# Reading a nanobody interface with MsrB, edit by edit

The starting design is a 123-residue nanobody (VHH) that sits against loops and strands of peptide methionine sulfoxide reductase MsrB, from the Bacteroidota/Chlorobiota group. All structures and binding effects here are computed rather than measured, so they may be mistaken.

Target sequence: MQTWNDVIRLANHGSPAPDKRVEKTDAEWRAQLTPEQYHVTREHGTERAFTGEYCEAHEAGLYACVCCGTPLYDSRTKFESGTGWPSFTQPVDESAIRYKKDTSYGMTRVEVLCNVCDAHQGHVFPDGPPPGGLRLCINSASVKLVSETQKA

Starting design: EVQLVESGGGLVQPGRSLTLSCAASGFQVRFQRMGWYRQAPGKQRELVAAILGLTTYYADSVKGRFTISRDNAKNSIYLQMNSLRPEDTALYYCAKWLGVFEDYIDNEDYIYWGQGTQVTVSS

Here is the predicted structure of the unmutated complex.
Amino acid sequence: MQTWNDVIRLANHGSPAPDKRVEKTDAEWRAQLTPEQYHVTREHGTERAFTGEYCEAHEAGLYACVCCGTPLYDSRTKFESGTGWPSFTQPVDESAIRYKKDTSYGMTRVEVLCNVCDAHQGHVFPDGPPPGGLRLCINSASVKLVSETQKA
Amino acid sequence: EVQLVESGGGLVQPGRSLTLSCAASGFQVRFQRMGWYRQAPGKQRELVAAILGLTTYYADSVKGRFTISRDNAKNSIYLQMNSLRPEDTALYYCAKWLGVFEDYIDNEDYIYWGQGTQVTVSS
Repeated sequence: MQTWNDVIRLANHGSPAPDKRVEKTDAEWRAQLTPEQYHVTREHGTERAFTGEYCEAHEAGLYACVCCGTPLYDSRTKFESGTGWPSFTQPVDESAIRYKKDTSYGMTRVEVLCNVCDAHQGHVFPDGPPPGGLRLCINSASVKLVSETQKA
Repeated sequence: EVQLVESGGGLVQPGRSLTLSCAASGFQVRFQRMGWYRQAPGKQRELVAAILGLTTYYADSVKGRFTISRDNAKNSIYLQMNSLRPEDTALYYCAKWLGVFEDYIDNEDYIYWGQGTQVTVSS
């Protein structure tokens, strides 16, 4: 289970290397992603609060990187944060995502990226629920839910 | 580091059963697309069975005889092989896909392999 101290350590020293990288040209990403998905994941955009597909989602399953399909978050770690973005307490494992300090003027935040393809996911904050204290604040446009329950 | 360690292969007579195991480390098998491939001498590697969440797939040649399963607590997948035939003789590989979407199934760049376990079915 990651804590805020783990997030800072990983942001400073790097996450475990992924077994594979996925690299595509801008044209290839634009061909497979909607304009909103491309803007969020490849241009570091942020979707508007309370507008994302998964903001209110409660369906059981796995949230995978919309770009490369890598599993990133488990629905069981999703919680209601009241922020208007889907929020998770943990990634599926330490190597799924990586952290990057966001040194924007007057603000210190930690960016969350897919560790396989560098898709922007959102930011992580230390104000989440116990025991880990993390709030992974993720754009709906950066993930796709793969349902645990299969319907005909 | 991703590791897949297969076991349970061996020499058996036609009509008998074997259970293959794949112990995974470096990731959690929960919600991963996992599967079994096999390769007979002189033939292409072929997908035998796969599991993602609650959904399973079986090649037509093994449907009704083989069953894939997952144990999240042991971080393992299994292949129960019943009514074995000489045609099932092959090196069996545990496989993990990088992505979970179906359009990654045919791209071997998205697949991590174990070392394989030999199954030999002979009279």

Numbering runs sequentially along each chain and follows no antibody scheme. The binder's CDR3 supplies most of the contact: Val100, Phe101 and Tyr104 gather around the target's Cys68 to Pro71 loop, while Leu98, Asp109 and Tyr110 meet the patch around its Lys20 and Val22. In CDR1, Arg30 and Phe31 both touch the target's Asp74. Each candidate is made from, and compared with, the best design so far, called the incumbent.

## R30Y

Is R30Y likely to be harmful to binding?

Result: Yes, likely harmful. In CDR1, Arg30 forms a salt bridge with the target's Asp74, although it also lies near the like-charged Arg76. Tyrosine cannot supply that charge pairing, which may explain the loss, but the candidate's placement is uncertain.

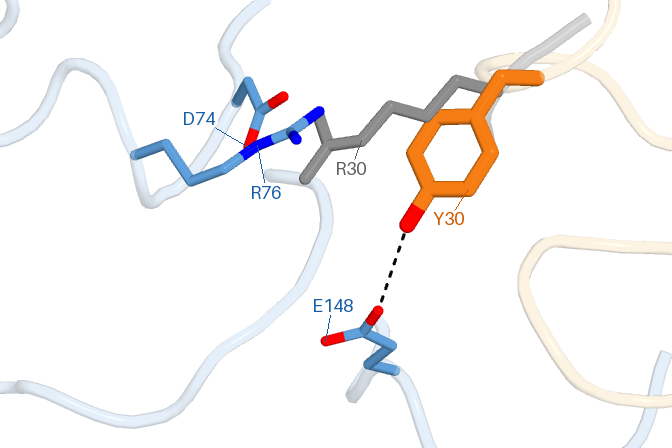
R30Y is shown with the old side chain in gray, the new one in orange, and target residues Asp74, Arg76 and Glu148 in blue. The close-ups each come from a single predicted structure, whose polar contacts are dashed; the discussion ignores those that don't recur across predictions.

## F101D

Does F101D cost anything in binding to the target?

Result: Yes, a large loss is predicted. Phe101 in CDR3 rests against the target's Ala64, Gly69, Lys144 and Val146. No reliable pose emerges with aspartate, whose short, charged side chain probably suits this largely nonpolar patch poorly.

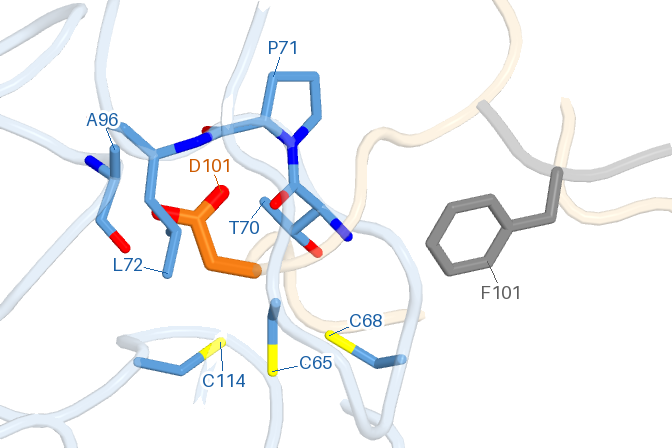
F101D is laid onto the incumbent's pose, near target residues including Cys65, Cys68 and Pro71.

## D109Q

Is the interaction with the target likely to be reinforced by D109Q?

Result: No, likely undermined. Asp109 in CDR3 hydrogen-bonds to the target's Lys20 through its own backbone, which glutamine could also do. With the candidate's pose unresolved, the contacts do not explain the decline.

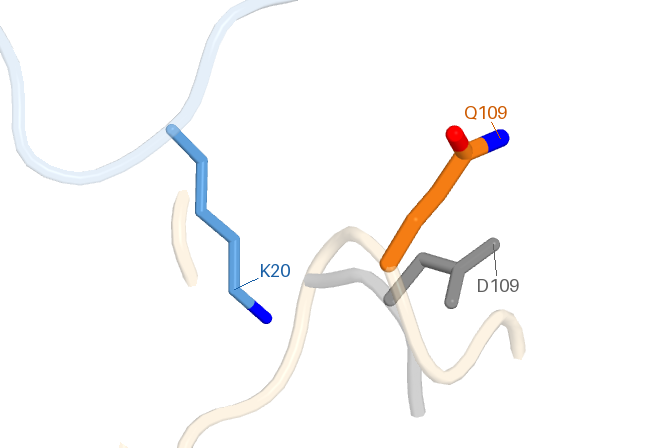
D109Q is shown beside the target's Lys20.

## Y104L

Does Y104L bring about stronger binding than the incumbent's?

Result: No, predicted binding weakens sharply. Tyr104 in CDR3 leans on the target's Cys68 and hydrogen-bonds to its backbone. Leucine offers neither the ring nor the hydroxyl, a plausible reason why this candidate has no dependable placement.

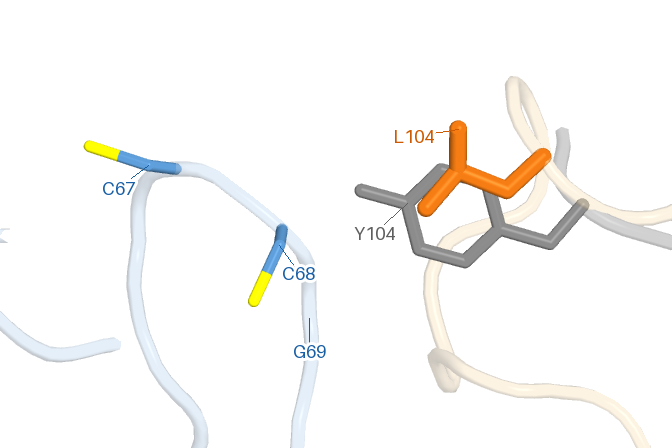
Y104L is shown with the target's Cys67, Cys68 and Gly69.

## Q32E, D109K and Y112H

What happens to affinity when Q32E, D109K and Y112H enter the binder together?

Result: Predicted affinity falls steeply. In the incumbent, Gln32 in CDR1 grazes the target's Pro71. In CDR3, Asp109 bonds to the target's Lys20 and Tyr112 makes no lasting contact. A new lysine might repel Lys20, but the pose is uncertain and no single edit can be blamed.

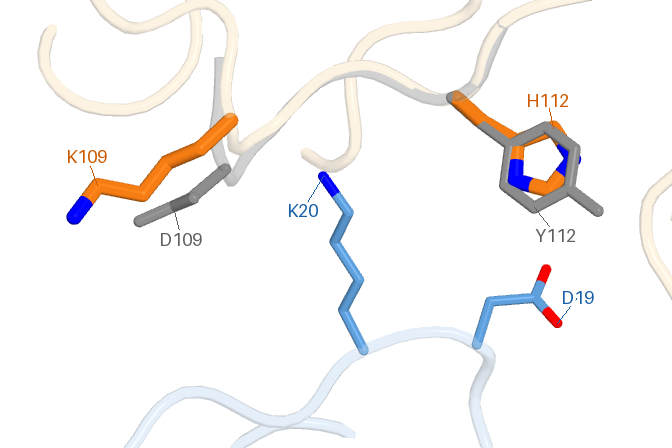
D109K and Y112H are laid onto the incumbent's pose beside the target's Asp19 and Lys20.

## F31K, Q32M and F101N

Suppose F31K, Q32M and F101N are present. Does the nanobody become a poorer binder?

Result: Yes, a far poorer one is predicted. Besides altering the peripheral Gln32, the candidate gives up Phe31, which covers the target's Leu62 and Asp74, and the Phe101 ring. Exchanging both aromatics for polar side chains probably costs packing, though the effects cannot be separated and no clear pose emerges.

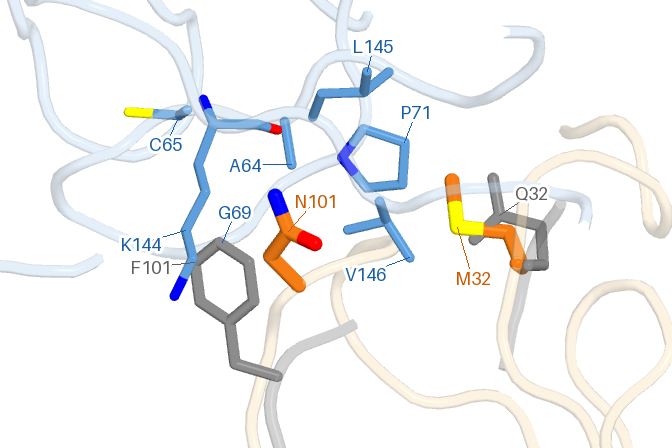
F101N and Q32M are laid onto the incumbent's pose, near target residues including Ala64, Pro71 and Lys144.

## L52I

Is L52I likely to harm binding?

Result: Yes, harm is likely. Leu52 in CDR2 only brushes the target's Val146, too little to explain the loss. Isoleucine branches closer to the backbone and might disturb the loop, but the candidate cannot be placed reliably.

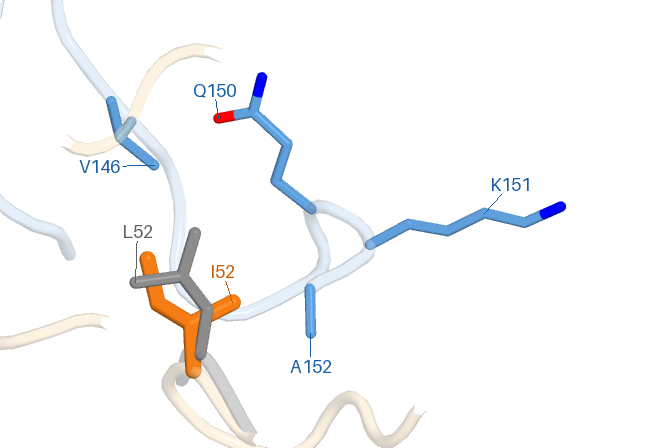
L52I is shown with the target's Val146, Gln150, Lys151 and Ala152.

## L54Y

Does L54Y carry any cost in binding?

Result: Yes, computed binding drops. Leu54 in CDR2 skims the target's Glu148 and Thr149. The larger tyrosine may fit this edge poorly, although there is no trustworthy pose to confirm it.

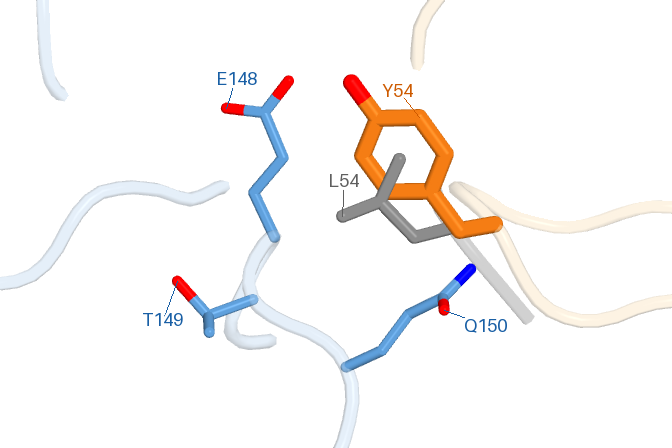
L54Y is shown with the target's Glu148, Thr149 and Gln150.

## F31Y

Is F31Y likely to reinforce the interaction?

Result: Yes, likely reinforced. Tyr31 keeps the CDR1 ring against the target's Leu62 and Asp74 and also reaches its Val92. That broader contact may outweigh the loss of the salt bridge between the binder's Arg30 and the target's Asp74. This candidate replaces the starting design as incumbent.

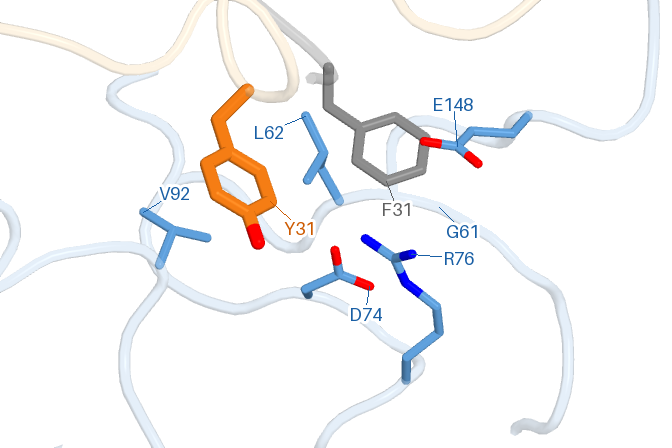
F31Y is shown among target residues including Leu62, Asp74 and Val92.

## T55S

Does T55S yield stronger binding than the incumbent's?

Result: No, modelled binding is much weaker. Thr55 in CDR2 has only a glancing contact with the target's Gln150, and the serine candidate finds no convincing pose. The contacts do not explain why losing a methyl group costs so much.

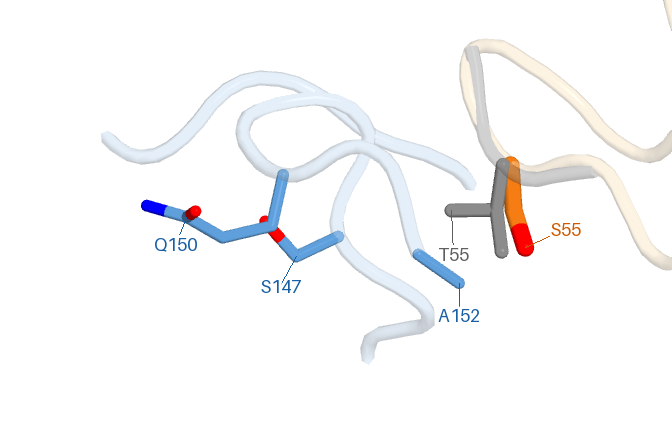
T55S is laid onto the incumbent's pose beside the target's Ser147, Gln150 and Ala152.

## G53A

What happens to affinity when G53A is introduced?

Result: Predicted affinity falls. Neither glycine nor alanine at this CDR2 position touches the target consistently, yet the binder shifts. The added methyl may perturb the loop without providing a contact in return.

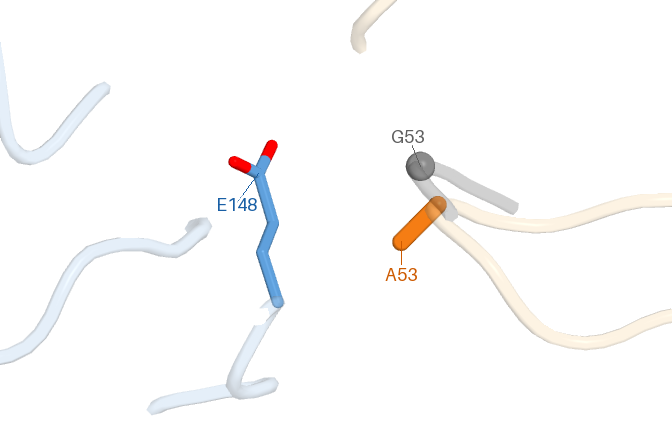
G53A is shown near the target's Glu148.

## T55S, Y57T and G99S

Suppose the incumbent takes on T55S, Y57T and G99S. Is it then a poorer binder?

Result: No, it is predicted to be a better one, and all three edits carry forward. Where Gly99 in CDR3 only skims the target's Cys68 to Thr70, Ser99 hydrogen-bonds to the Cys68 backbone and sits against Gly69. In CDR2, Ser55 meets the target's Lys151, while position 57 has no stable contact before or after.

Elsewhere, the binder's Gln28 bonds to the backbone of the target's Val92, and Tyr110 settles on the target's Val22. Phe101 trades the target's Ala64 and Val146 for Cys68, and the binder's Lys96 loses a salt bridge to the target's Asp19. Ser99 is a plausible contributor, but no candidate isolates it. Since T55S alone fares badly, the accompanying edits evidently matter.

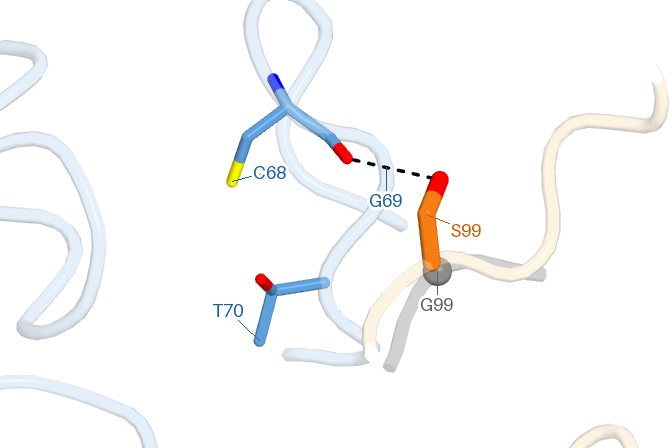
G99S is shown with the target's Cys68, Gly69 and Thr70.

## D109T

Is D109T likely to be harmful to binding?

Result: No, likely beneficial, and the edit is kept. Thr109 preserves the backbone bond to the target's Lys20. The gains appear elsewhere: the binder's Gln28, Leu54 and Ser55 engage the target's Asp93, Glu148 and Gln150, respectively. Charge removal alone seems an unlikely cause, since glutamine does worse in the starting design. Threonine's compact, branched shape may instead favor a useful CDR3 conformation.

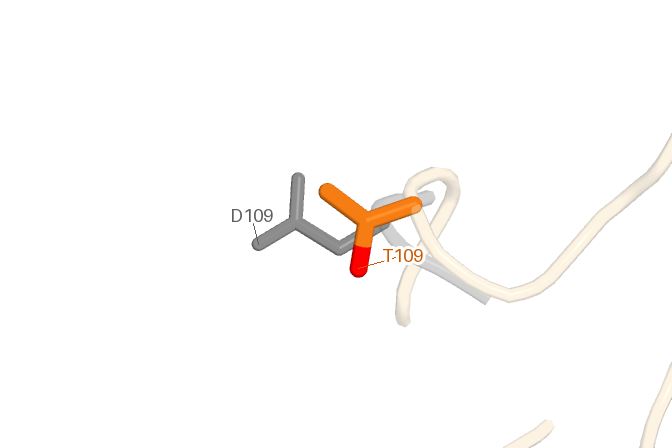
D109T is shown with no target residue close enough to be drawn.

## G53L

Does G53L cost anything in binding?

Result: No, it gains predicted binding and joins the incumbent. Gly53 hardly reaches the target's Glu148, whereas Leu53 lies against both that residue and Val146. The binder's Tyr104 also regains contact with the target's Cys68. Leucine may span a gap that alanine cannot, although the two are tried in different backgrounds.

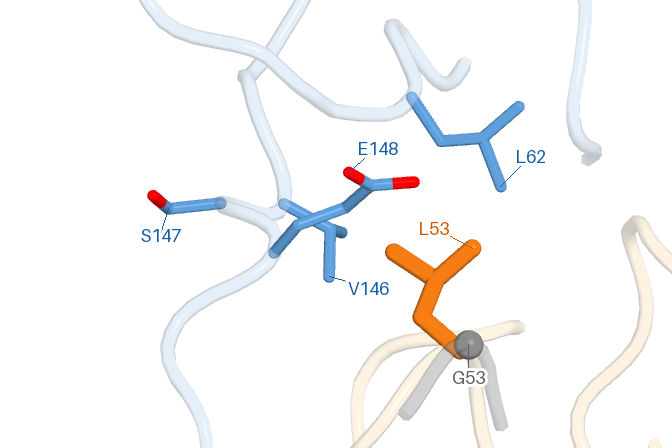
G53L is shown with the target's Leu62, Val146, Ser147 and Glu148.

## S99F

Is the interaction likely to be reinforced by S99F?

Result: No, likely undermined severely. Phe99 touches the target's Val22, Cys68, Gly69 and Val116 but forfeits serine's hydrogen bond to the Cys68 backbone. The binder's Val2 loses its bond to the target's Asp19, and Ser55 and Thr57 leave the target's Lys151. The bulky ring may gain local contact at the expense of the overall fit.

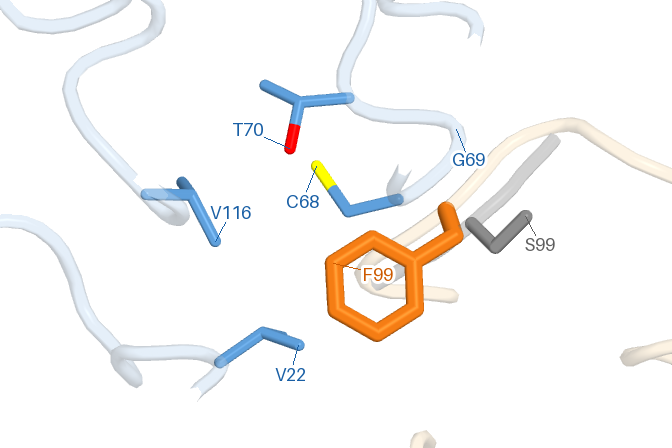
S99F is shown with the target's Val22, Cys68, Gly69, Thr70 and Val116.

## S99Q

Does S99Q bring about stronger binding than the incumbent's?

Result: No, predicted binding is about the same, so Ser99 stays. Gln99 retains the hydrogen bond to the backbone of the target's Cys68, which may be why it is tolerated. The binder's Val100 gains a backbone bond to the target's Gln150, while Thr57 and Thr109 lose their respective contacts with the target's Lys151 and Lys20.

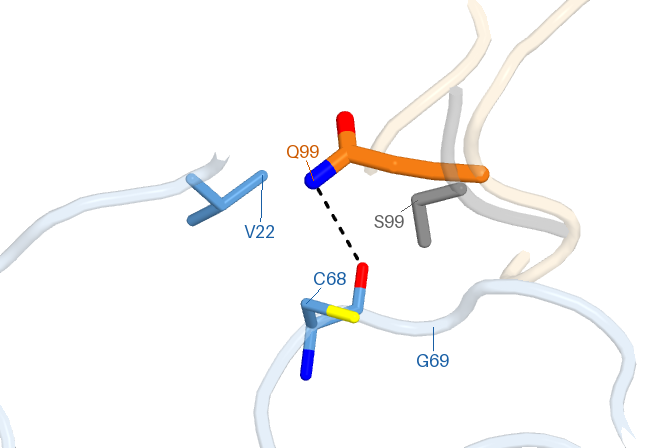
S99Q is shown with the target's Val22, Cys68 and Gly69.

## F101Q

What happens to affinity when F101Q is introduced?

Result: Affinity is expected to fall. Phe101 now rests on the target's Gly69 and Lys144. Gln101 keeps the first contact and bonds to the backbone of the target's Val66, but leaves Lys144. As with aspartate, a polar side chain seems a poor substitute for the ring's broad surface.

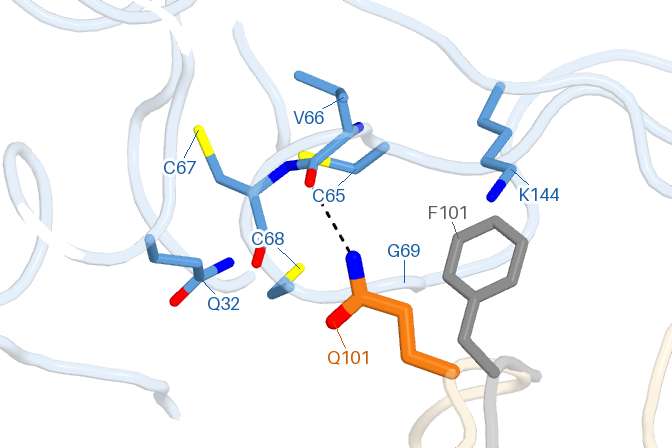
F101Q is shown among target residues including Val66, Gly69 and Lys144.

## Y31R, S55M and V100I

Suppose Y31R, S55M and V100I are present. Does the nanobody bind more poorly?

Result: Yes, it is predicted to bind far more poorly. The incumbent's Tyr31 covers the target's Leu62 and Val92 and hydrogen-bonds to its Asp74. Ser55 touches the target's Lys151, and Val100 pairs backbones with the target's Gly69 while resting on its Pro71. Arginine may suit the ring's site badly, but with three edits and no settled pose, the cause remains open.

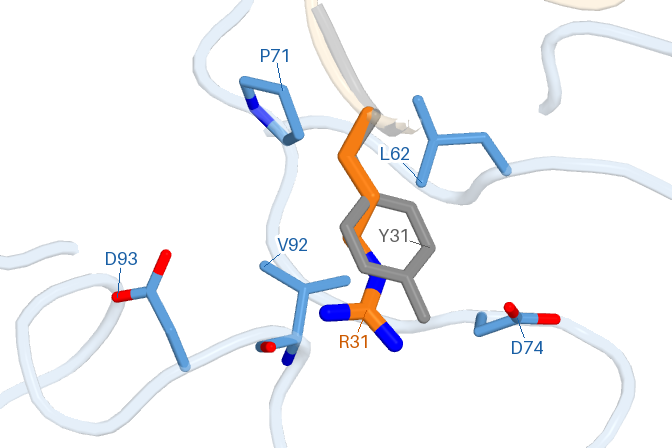
Y31R is laid onto the incumbent's pose, near target residues including Leu62, Asp74 and Val92.

## What MsrB wants from a binder

The best design carries F31Y, G53L, T55S, Y57T, G99S and D109T. It is predicted to bind far better than the start, with a confidently modelled interface.

Final design: EVQLVESGGGLVQPGRSLTLSCAASGFQVRYQRMGWYRQAPGKQRELVAAILLLSTTYADSVKGRFTISRDNAKNSIYLQMNSLRPEDTALYYCAKWLSVFEDYIDNETYIYWGQGTQVTVSS

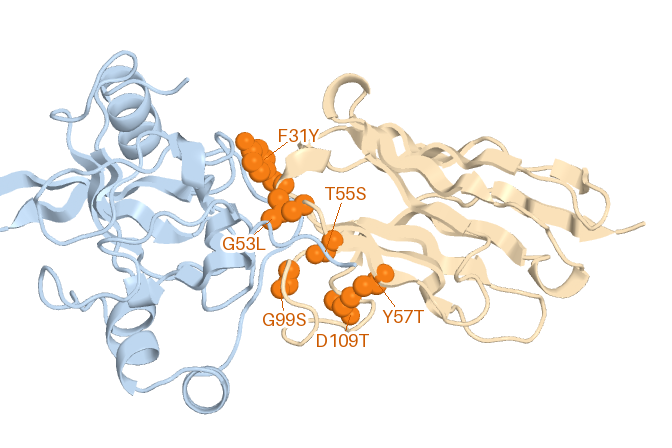
The whole final complex shows the target in pale blue, the binder in pale orange, and side chains that differ from the start as orange spheres.

The predictions favor a CDR3 that follows the target's Cys68 to Pro71 loop. It offers a hydrogen-bonding side chain such as serine or glutamine at 99, backbone pairing from Val100, and aromatic rings at 101 and 104. Threonine is the best residue tried at 109, and together with Tyr110 and Tyr112 it covers the target's Asp19, Lys20 and Val22.

In CDR1, they favor tyrosine at 31, which brings both a ring and a hydroxyl to the target's Leu62, Asp74 and Val92. In CDR2, they favor leucines at 53 and 54 along the target's Val146 to Glu148. The small Ser55 and Thr57 meet the target's Lys151, but are supported only in combination with Ser99.

The predictions argue against polar replacements for the binder's Phe101, leucine at 104, phenylalanine at 99 and glutamine at 109, as well as tyrosine at 30 or 54. They also counsel care with seemingly mild CDR2 edits, since L52I, G53A and T55S each lower predicted binding when made alone.